A lysine, its long hydrocarbon stem tipped with a positive charge, lies in a loop leading from a helix into a strand of the target, the signal recognition particle 19 kDa protein from a TACK group archaeon. The binder was an antibody Fv directed at this region. All structures and effects described here were predicted by computation, and none was measured.

Target sequence: MRYKNCLIIWLNYFNRELTRKEGRRIAVNKAIRNPTLNELRDILLSMGYKIIDVKKARYPSSWWVESGYVVIDKDSIASNESKRSILYKTAKEWRRRRGG

Starting Fv: VH: QVQLVQSGGEVKKPGASVKVSCKASGYTFTHIFISWVRQAPGQGLEWMGWINLNIGYTNYEQKFQGRVTMTTDTSTGTAYMELRSLTSDDTAVYYCARLPYFILPNINDDEIGVWGQGTTVTVSS VL: DIQLTQSPDSLAVSLGERATINCKSSQSLLLSYYKKNLLAWYQQKPGQPPKLLIYWASTRASGVPDRFSGSGSGTDFTLTISSLQAEDVAVYYCQQDLKLPFTFGGGTKVDIK

Predicted starting complex, target first:
């Protein structure tokens, strides 16, 4: 794989319009309506993560939706952080930005 | 060229707050993080936190969590750092700085390693 | 948090001689994908803000004299001043930018012997 020692964060994880089977990983009441890849990138950057790549791509189980992902170097992730905790922190900041 | 210009020095009593400004100019890209770093007399450098000038997201060092607020005015390119509940231990020079950090390869050297001139805050009873 | 320990605390070196400053990190500073060690070195003279000398462990910042060099990898890093000049009298700090919170070493004073 091109992305050794990396964490891949899909835009679809946050998409309120998708079901969990379609790729959403955030509870629907905490998810984001019409999320954009630029927003995802900017929020992750602001949390101090080292971004390796940002790619437009379609998620397999929701191929009809234009989507994408951000690739983070795992060396920049604190040892007590998990993918799940990163996703929920990201969604929380996203809701704050959208609501404020 | 690339510059960070800070507000002037201040003398404060214990329990008061201080708000230091840092005007950023001359940057050529949109993802600018401003760190705040302080230095007590005769001491080393202490990172307090940073703010993304573009979207206002902050990350504070745990020691300052609850006492510090960092904000931006995007129309003027100015970052602010407010420190509350001051004690004599907060007497220091406060710097804003663009520290090196790696997000993508192509950052212009002129845009990292730039420090403001420093703002001396003296807290005396 | 990543702790940086500098040694020695102070150093006196004759003009024209070599000065060596060490920085040890509690964790590796290697960013694996880019093969870069995210460590910087600063020089600070009295009454001035710090000045960036080296970033990515070994890359000299623009305008920094050739006598300043950085080396090391992982957890062990060195700043070398190959031929000390009078204007090099200062305090030197290392700093990591791999993980928040960013942290600095305690500093090393360099004086003329």
């Amino acid at each position: 794989m091109r992305y050794k020692n990396c964490l891949i964060i899909w835009l679809n994880y946050f998409n309120r319009e998708l079901t969990r089977k379609e790729g959403r990983r955030i509870a629907v009441n905490k998810a984001i309506r019409n999320p954009t890849l630029n927003e995802l990138r900017d929020i992750l950057l602001s949390m101090g993560y080292k971004i390796i790549d940002v790619k437009k791509a379609r998620y397999p189980s929701s191929w009809w939706v234009e989507s994408g992902y951000v690739v983070i170097d795992k060396d920049s992730i604190a040892s007590n952080e998990s993918k799940r905790s990163i996703l929920y922190k990201t969604a929380k900041e996203w809701r704050r930005r959208r609501g404020g | 060229q690339v510059q960070l210009v800070q507000s002037g020095g201040e003398v404060k009593k214990p329990g008061a707050s201080v708000k230091v400004s840092c005007k950023a100019s001359g940057y050529t890209f949109t993802h600018i993080f401003i760190s705040w770093v302080r230095q007590a007399p005769g001491q080393g450098l202490e990172w307090m936190g940073w703010i993304n000038l573009n979207i206002g997201y902050t990350n504070y060092e745990q020691k300052f969590q609850g006492r510090v607020t960092m904000t931006t005015d995007t129309s003027t390119g100015t970052a602010y750092m407010e420190l509350r509940s001051l004690t004599s231990d907060d007497t220091a020079v406060y710097y804003c700085a663009r520290l090196p950090y790696f997000i993508l390869p192509n950052i212009n050297d002129d845009e990292i390693g730039v420090w403001g001139q420093g703002t001396t805050v003296t807290v005396s009873s | 948090d990543i702790q940086l320990t500098q040694s020695p605390d102070s150093l006196a070196v004759s003009l024209g001689e070599r000065a060596t400053i060490n920085c040890k990190s509690s964790q590796s500073l290697l960013l694996s994908y880019y093969k870069k060690n995210l460590l910087a070195w600063y020089q600070q003279k009295p009454g001035q803000p710090p000045k960036l000398l080296i970033y990515w462990a070994s890359t000299r910042a623009s305008g920094v004299p050739d006598r300043f060099s950085g080396s090391g990898s992982g957890t062990d890093f060195t700043l070398t001043i190959s031929s000390l000049q009078a204007e090099d009298v200062a305090v030197y700090y290392c700093q990591q930018d791999l993980k928040l919170p960013f942290t600095f070493g305690g500093g090393t004073k360099v004086d003329i012997k």

Binder residues are marked HC (heavy chain) or LC (light chain), and unmarked residues belong to the target. Numbering is sequential along each chain. Each round mutated the incumbent, the best design so far, and was compared with it.

At the start, HC F33 lay against L45 and S46 on the helix, while LC D97 used its backbone to hydrogen-bond with the loop lysine, K50.

## Round 1

HC H31Q, HC I55L and LC Y34D together were expected to hurt binding. In the incumbent, HC H31 rested on L45, HC I55 on D42 and R97, and LC Y34 on I52. The variant could not be placed reliably, so its contacts were unknown. An aspartate is a poor partner for nonpolar I52, but no single mutation could be blamed.

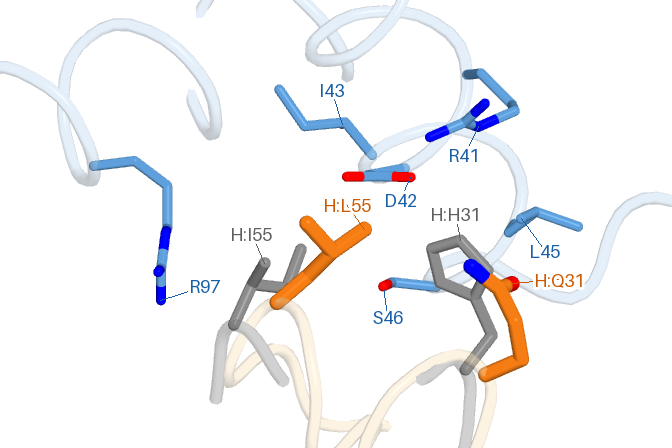
HC H31Q and HC I55L are overlaid on the earlier pose near D42, L45 and R97, with old side chains gray, new ones orange and target residues blue. Dashes in these pictures mark polar contacts in a single prediction; the text follows the consensus of the predictions, so the two can differ.

## Round 2

HC N59S was expected to make little difference. The asparagine only grazed M47, and the shorter serine made no lasting contact, so there was apparently little to lose. The starting design remained the incumbent.

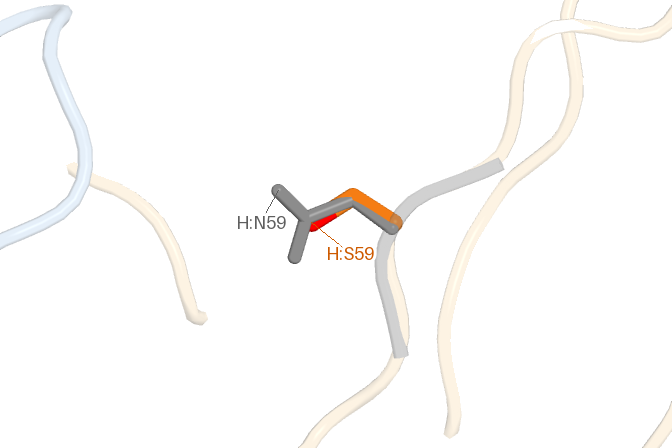
HC N59S is shown with the old binder overlaid on the new pose and no target residue near enough to draw.

## Round 3

The combination of HC L104F, LC L30I and LC Y34D was expected to hurt badly. The two leucines had been marginal, brushing I51 and D75 respectively, while the tyrosine had covered I52. Again no dependable complex emerged. LC Y34D, shared with round 1, was a plausible but unproven cause.

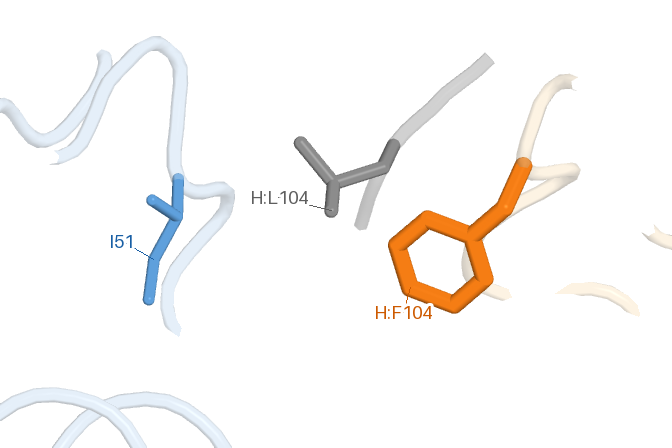
HC L104F is overlaid on the earlier pose beside I51.

## Round 4

HC Y57E, HC N59D and LC Y34H were also expected to hurt severely. They replaced the HC Y57 ring on S46 and M47, the light touch of HC N59 on M47, and the LC Y34 ring on I52. The variant's placement was uncertain. Two new carboxylates may have been unwelcome near a helix already carrying E39 and D42.

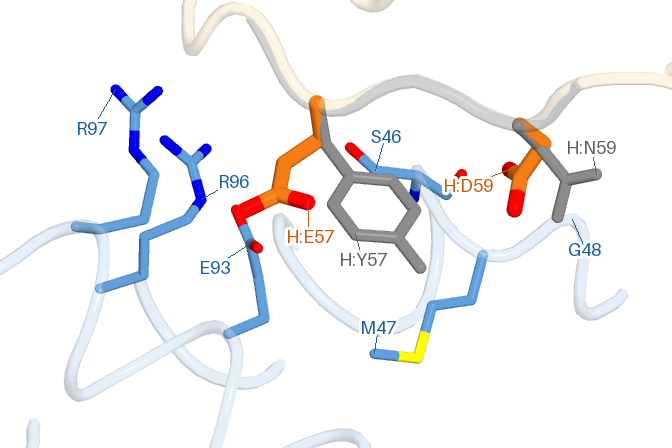
HC Y57E and HC N59D are overlaid on the earlier pose near S46, M47, E93 and R97.

## Round 5

With LC L30E, predicted binding was essentially unchanged. The leucine had skimmed D75, and the glutamate held no contact. The Fv settled differently, gaining a hydrogen bond from HC N52 to the S46 backbone but losing one from LC S32 to D75, among other exchanges that may have cancelled out. The mutation was not kept.

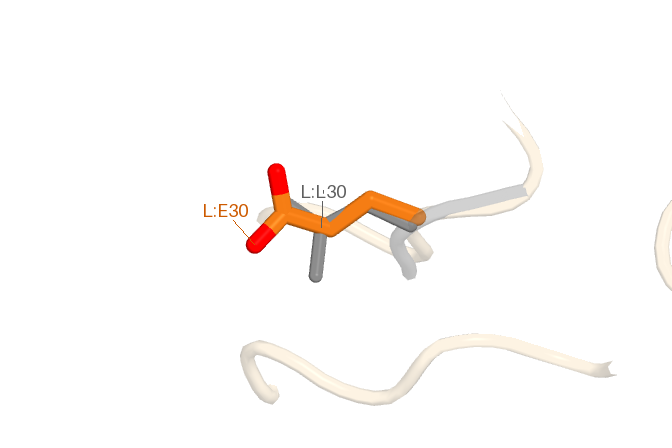
LC L30E is shown with the old binder overlaid on the new pose and no target residue within drawing range.

## Round 6

HC T58P, LC S32R and LC L98I were expected to help, and all three entered the incumbent. LC S32 had hydrogen-bonded to D75. The arginine kept the backbone bond, lay along D75, formed a salt bridge with it and hydrogen-bonded to N5. HC P58, like the threonine, stayed off the target, and LC I98 remained peripheral. Elsewhere, HC L104 closed onto I51. The charge pair was the likeliest source of the gain, though it was not tested alone.

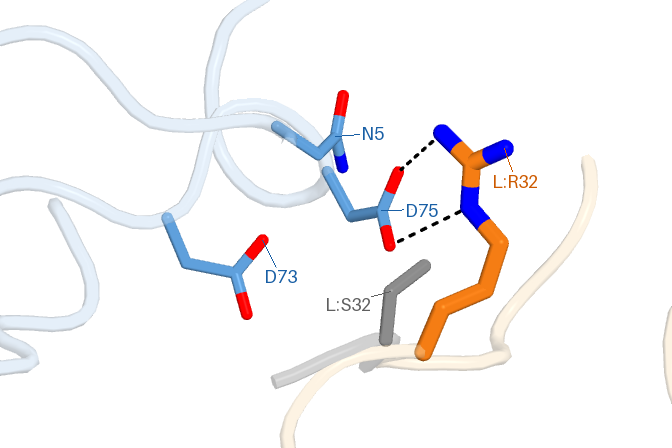
LC S32R is shown with N5, D73 and D75.

## Round 7

On its own, LC L31P was expected to hurt greatly. The leucine had nestled against K50, D73 and D75, whereas proline lost hold of them, and HC L104 left I51. Proline is short and constrains the backbone, so lost reach or a distorted CDR-L1 could have been responsible.

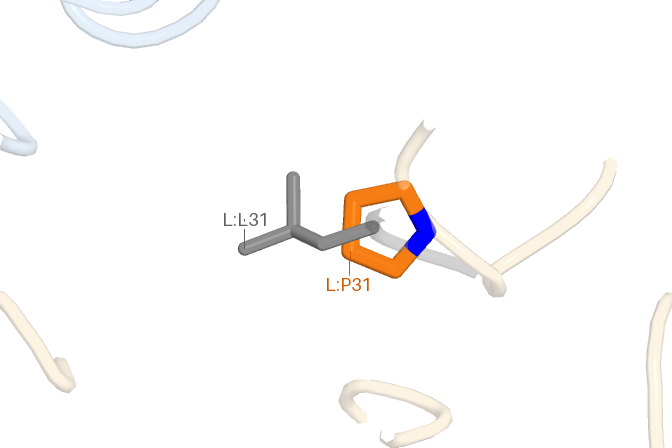
LC L31P is shown with the old binder overlaid on the new pose and no target residue close enough to include.

## Round 8

HC F102Y was expected to help and was carried forward. The phenylalanine had leaned on K50, while the tyrosine touched it only lightly and its added hydroxyl made no evident bond to the target. The contacts did not explain the improvement.

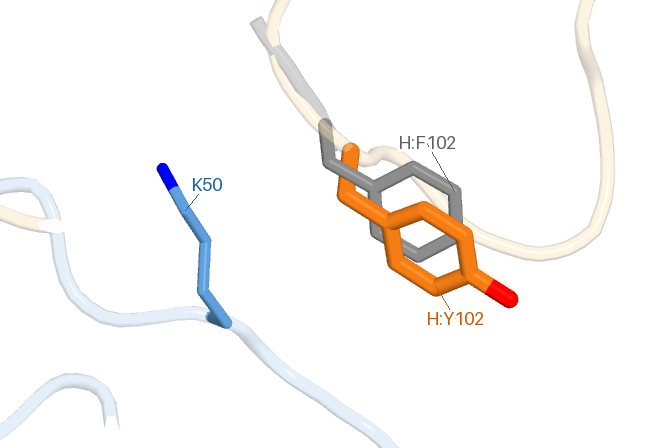
HC F102Y is shown beside K50.

## Round 9

Shortening a CDR-L3 side chain through LC L100V was expected to hurt. Leucine had sat against M47 and G48, which valine scarcely reached. HC N59 gained a hydrogen bond to the M47 backbone and HC Y57 exchanged D42 for E93, but the incumbent stood. Because glycine has no side chain, covering G48 probably required leucine's extra length.

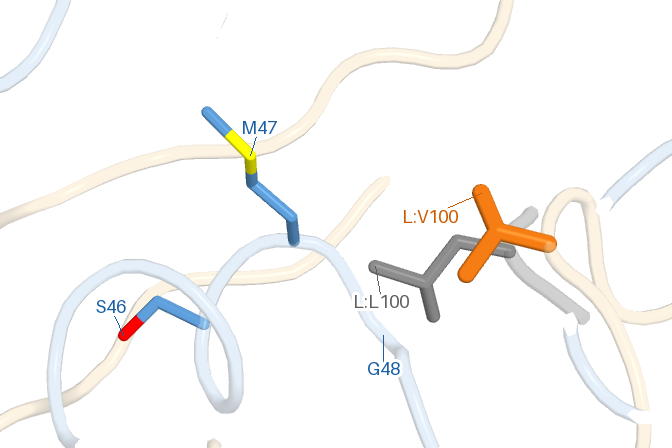
LC L100V is shown with S46, M47 and G48.

## Round 10

HC I55A, HC N59S and HC I103Y were jointly expected to help, giving a new incumbent. HC A55 preserved the contact with D42 and the backbone hydrogen bond to R97, and HC S59 bonded to the S46 backbone as the asparagine by then did. HC I103 no longer had a stable contact, whereas tyrosine spread across R41, L45 and I51. HC Y57 also traded S46 for E93. A broad ring suits those aliphatic surfaces and may have supplied the gain, but it was not isolated.

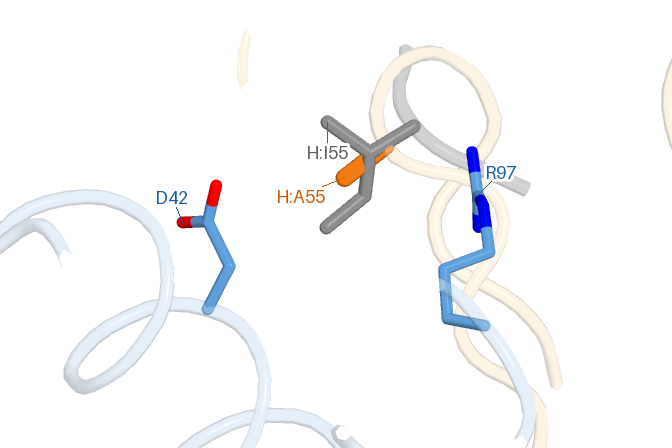
HC I55A is shown with D42 and R97.

## Round 11

Enlarging an aromatic ring with HC F33W was expected to hurt, so the phenylalanine stayed. Both rings lay against L45 and S46. The indole may have fitted less comfortably, but the unchanged contacts gave no clear reason.

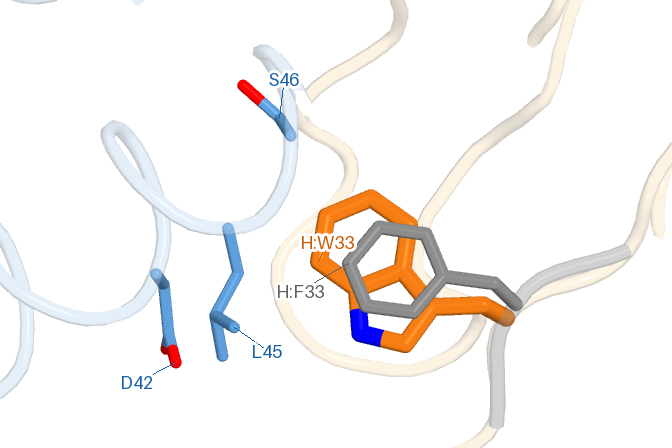
HC F33W is shown with D42, L45 and S46.

## Round 12

HC Y102D, LC I98Y and LC L100Y were expected to hurt substantially. The original residues had met K50, D75 and the M47–G48 stretch, respectively, and the variant had no trustworthy binding mode. Two bulky rings may have crowded CDR-L3, and any attraction between the aspartate and K50 did not rescue the set.

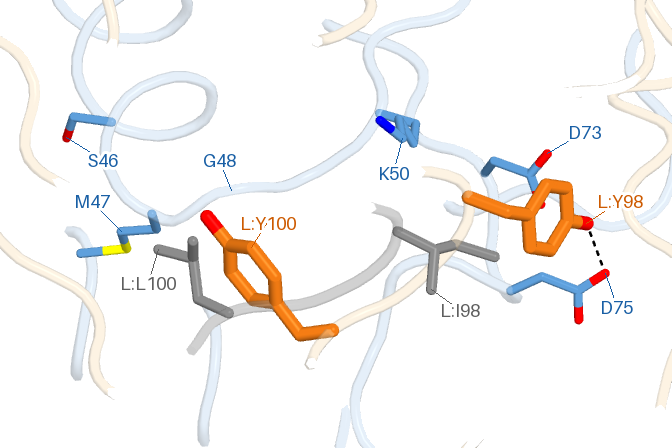
LC I98Y and LC L100Y are shown near M47, G48, K50 and D75.

## Round 13

For HC Y103E, LC L31I and LC Y33N, the expected harm was large. The glutamate gave up R41 and L45 and only brushed I51, while HC A55 lost D42 and R97. LC I31 retained the leucine's partners, and LC N33 stayed on I52 while adding hydrogen bonds to D73 and the K4 backbone. These bonds apparently could not offset the weaker heavy-chain hold on the helices.

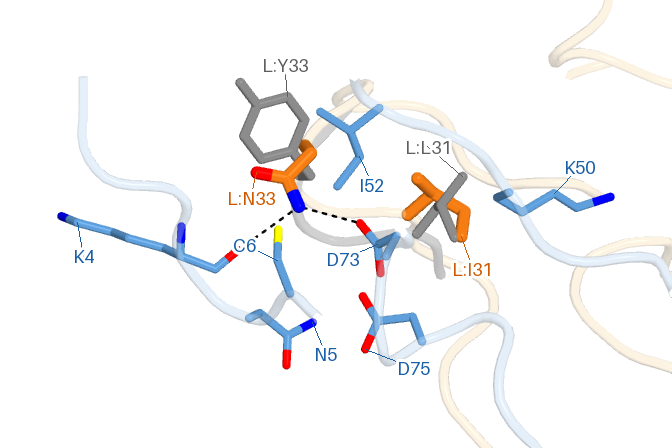
LC Y33N and LC L31I are shown with K4, K50, I52, D73 and D75.

## Round 14

LC L31G alone was expected to hurt heavily. Contact with K50, D73 and D75 vanished with the side chain, and the Fv moved, pulling HC W50 from S46 and HC A55 from D42. Since flexible glycine and rigid proline both fared poorly, the missing leucine side chain was the simplest explanation.

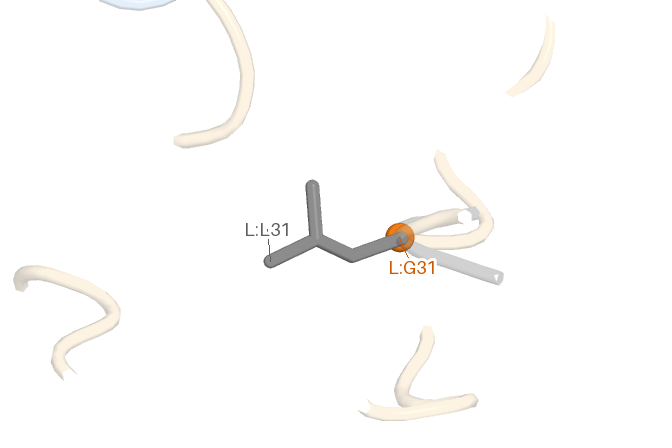
LC L31G is shown with the old binder overlaid on the new pose and no target residue near enough to appear.

## Round 15

Together, HC A55P, HC S59Y and LC L31Y were expected to hurt markedly. Proline left D42 and R97 for E93, and HC Y59 lost the bond to the S46 backbone and merely grazed A78. LC Y31 kept K50 and hydrogen-bonded to D73 but released D75. The Fv was displaced, with HC F33 leaving L45 and HC W50 leaving S46, which suggested that the new shapes did not fit the old arrangement.

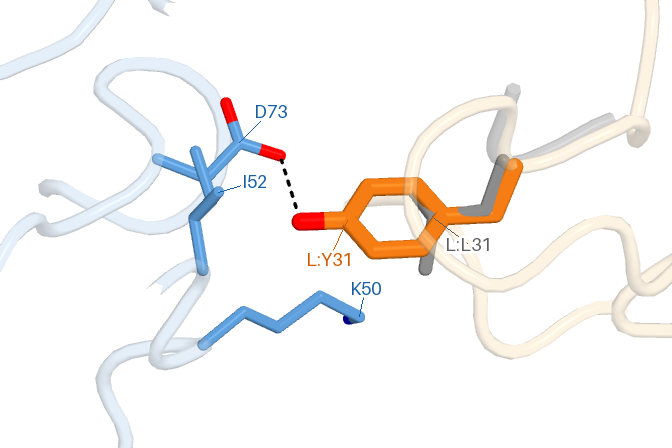
LC L31Y is shown near K50, I52 and D73, with the old binder overlaid on the new pose.

## Round 16

The set of HC A55L, HC Y101T and LC L31M was expected to hurt. HC L55 kept D42 but lacked the backbone bond to R97. HC Y101 had covered L45 and K50 and bonded to the Y49 backbone, whereas threonine offered only a hydrogen bond to K50. LC M31 held K50 and D73 but not D75. Each mutation gave something up, so the cost may have been shared.

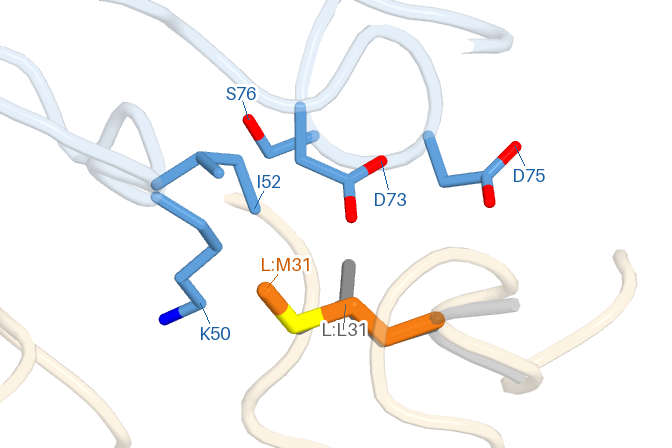
LC L31M is shown with K50, D73 and D75.

## Round 17

HC H31D, LC L38W and LC L100V were expected to hurt a great deal. HC H31 had come to rest on R41, and the aspartate formed a salt bridge there but also approached the like-charged D42. LC W38 met K50 as the leucine had, and LC V100 kept G48 but lost M47. The valine had been unfavorable alone, and repulsion from D42 may have added to the cost.

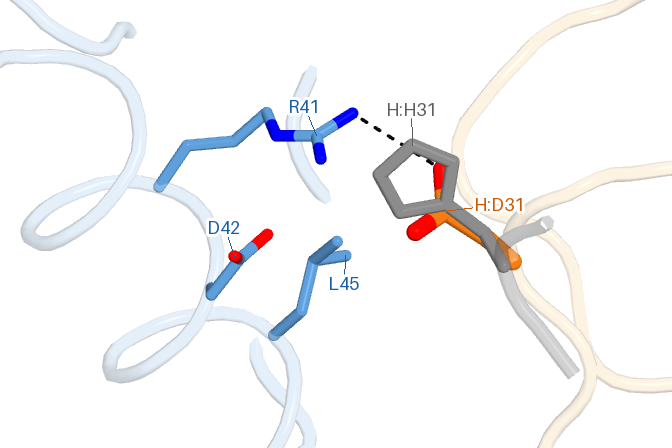
HC H31D is shown with R41, D42 and L45.

## The resulting design

The best design was the incumbent from round 10, carrying HC I55A, T58P, N59S, F102Y and I103Y with LC S32R and L98I. Its interface was modelled with confidence, and it was predicted to bind far better than the starting Fv.

Final Fv: VH: QVQLVQSGGEVKKPGASVKVSCKASGYTFTHIFISWVRQAPGQGLEWMGWINLNAGYPSYEQKFQGRVTMTTDTSTGTAYMELRSLTSDDTAVYYCARLPYYYLPNINDDEIGVWGQGTTVTVSS VL: DIQLTQSPDSLAVSLGERATINCKSSQSLLLRYYKKNLLAWYQQKPGQPPKLLIYWASTRASGVPDRFSGSGSGTDFTLTISSLQAEDVAVYYCQQDIKLPFTFGGGTKVDIK

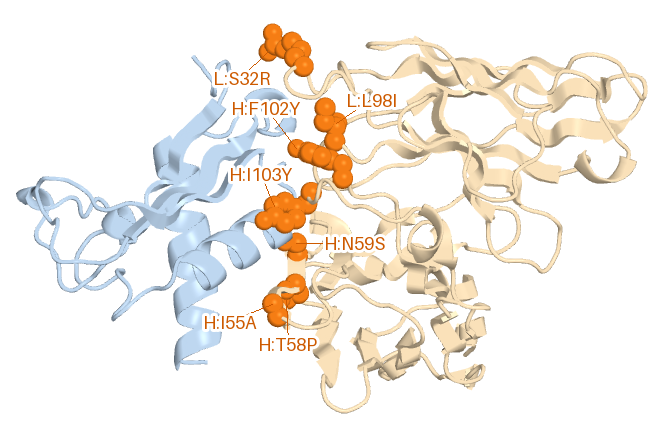
The final complex is shown with the target pale blue, the binder pale orange and side chains that differ from the start as orange spheres.

## What the target favored

The predictions favored aromatic cover along the helix and adjoining loop: phenylalanine at HC 33 on L45 and S46, and tyrosines at HC 57 on D42 and I43, HC 101 on L45 and K50, and HC 103 on R41, L45 and I51. Tyrosine was preferred to phenylalanine at HC 102, beside K50. Small residues sufficed at HC 55 and HC 59, which held their hydrogen bonds to R97 and S46.

On the light chain, the clearest preferences were for leucine at LC 31, against K50, D73 and D75, and at LC 100, over M47 and G48. The best design also paired arginine at LC 32 with D75 and kept tyrosines at LC 33 and LC 34 on I52.

The predictions argued against proline or glycine at LC 31, valine at LC 100 and tryptophan at HC 33. Every variant that replaced an interface tyrosine with an acidic or smaller polar residue also fared worse, although always alongside other mutations. New hydrogen bonds or salt bridges did not rescue designs that gave up close nonpolar contact.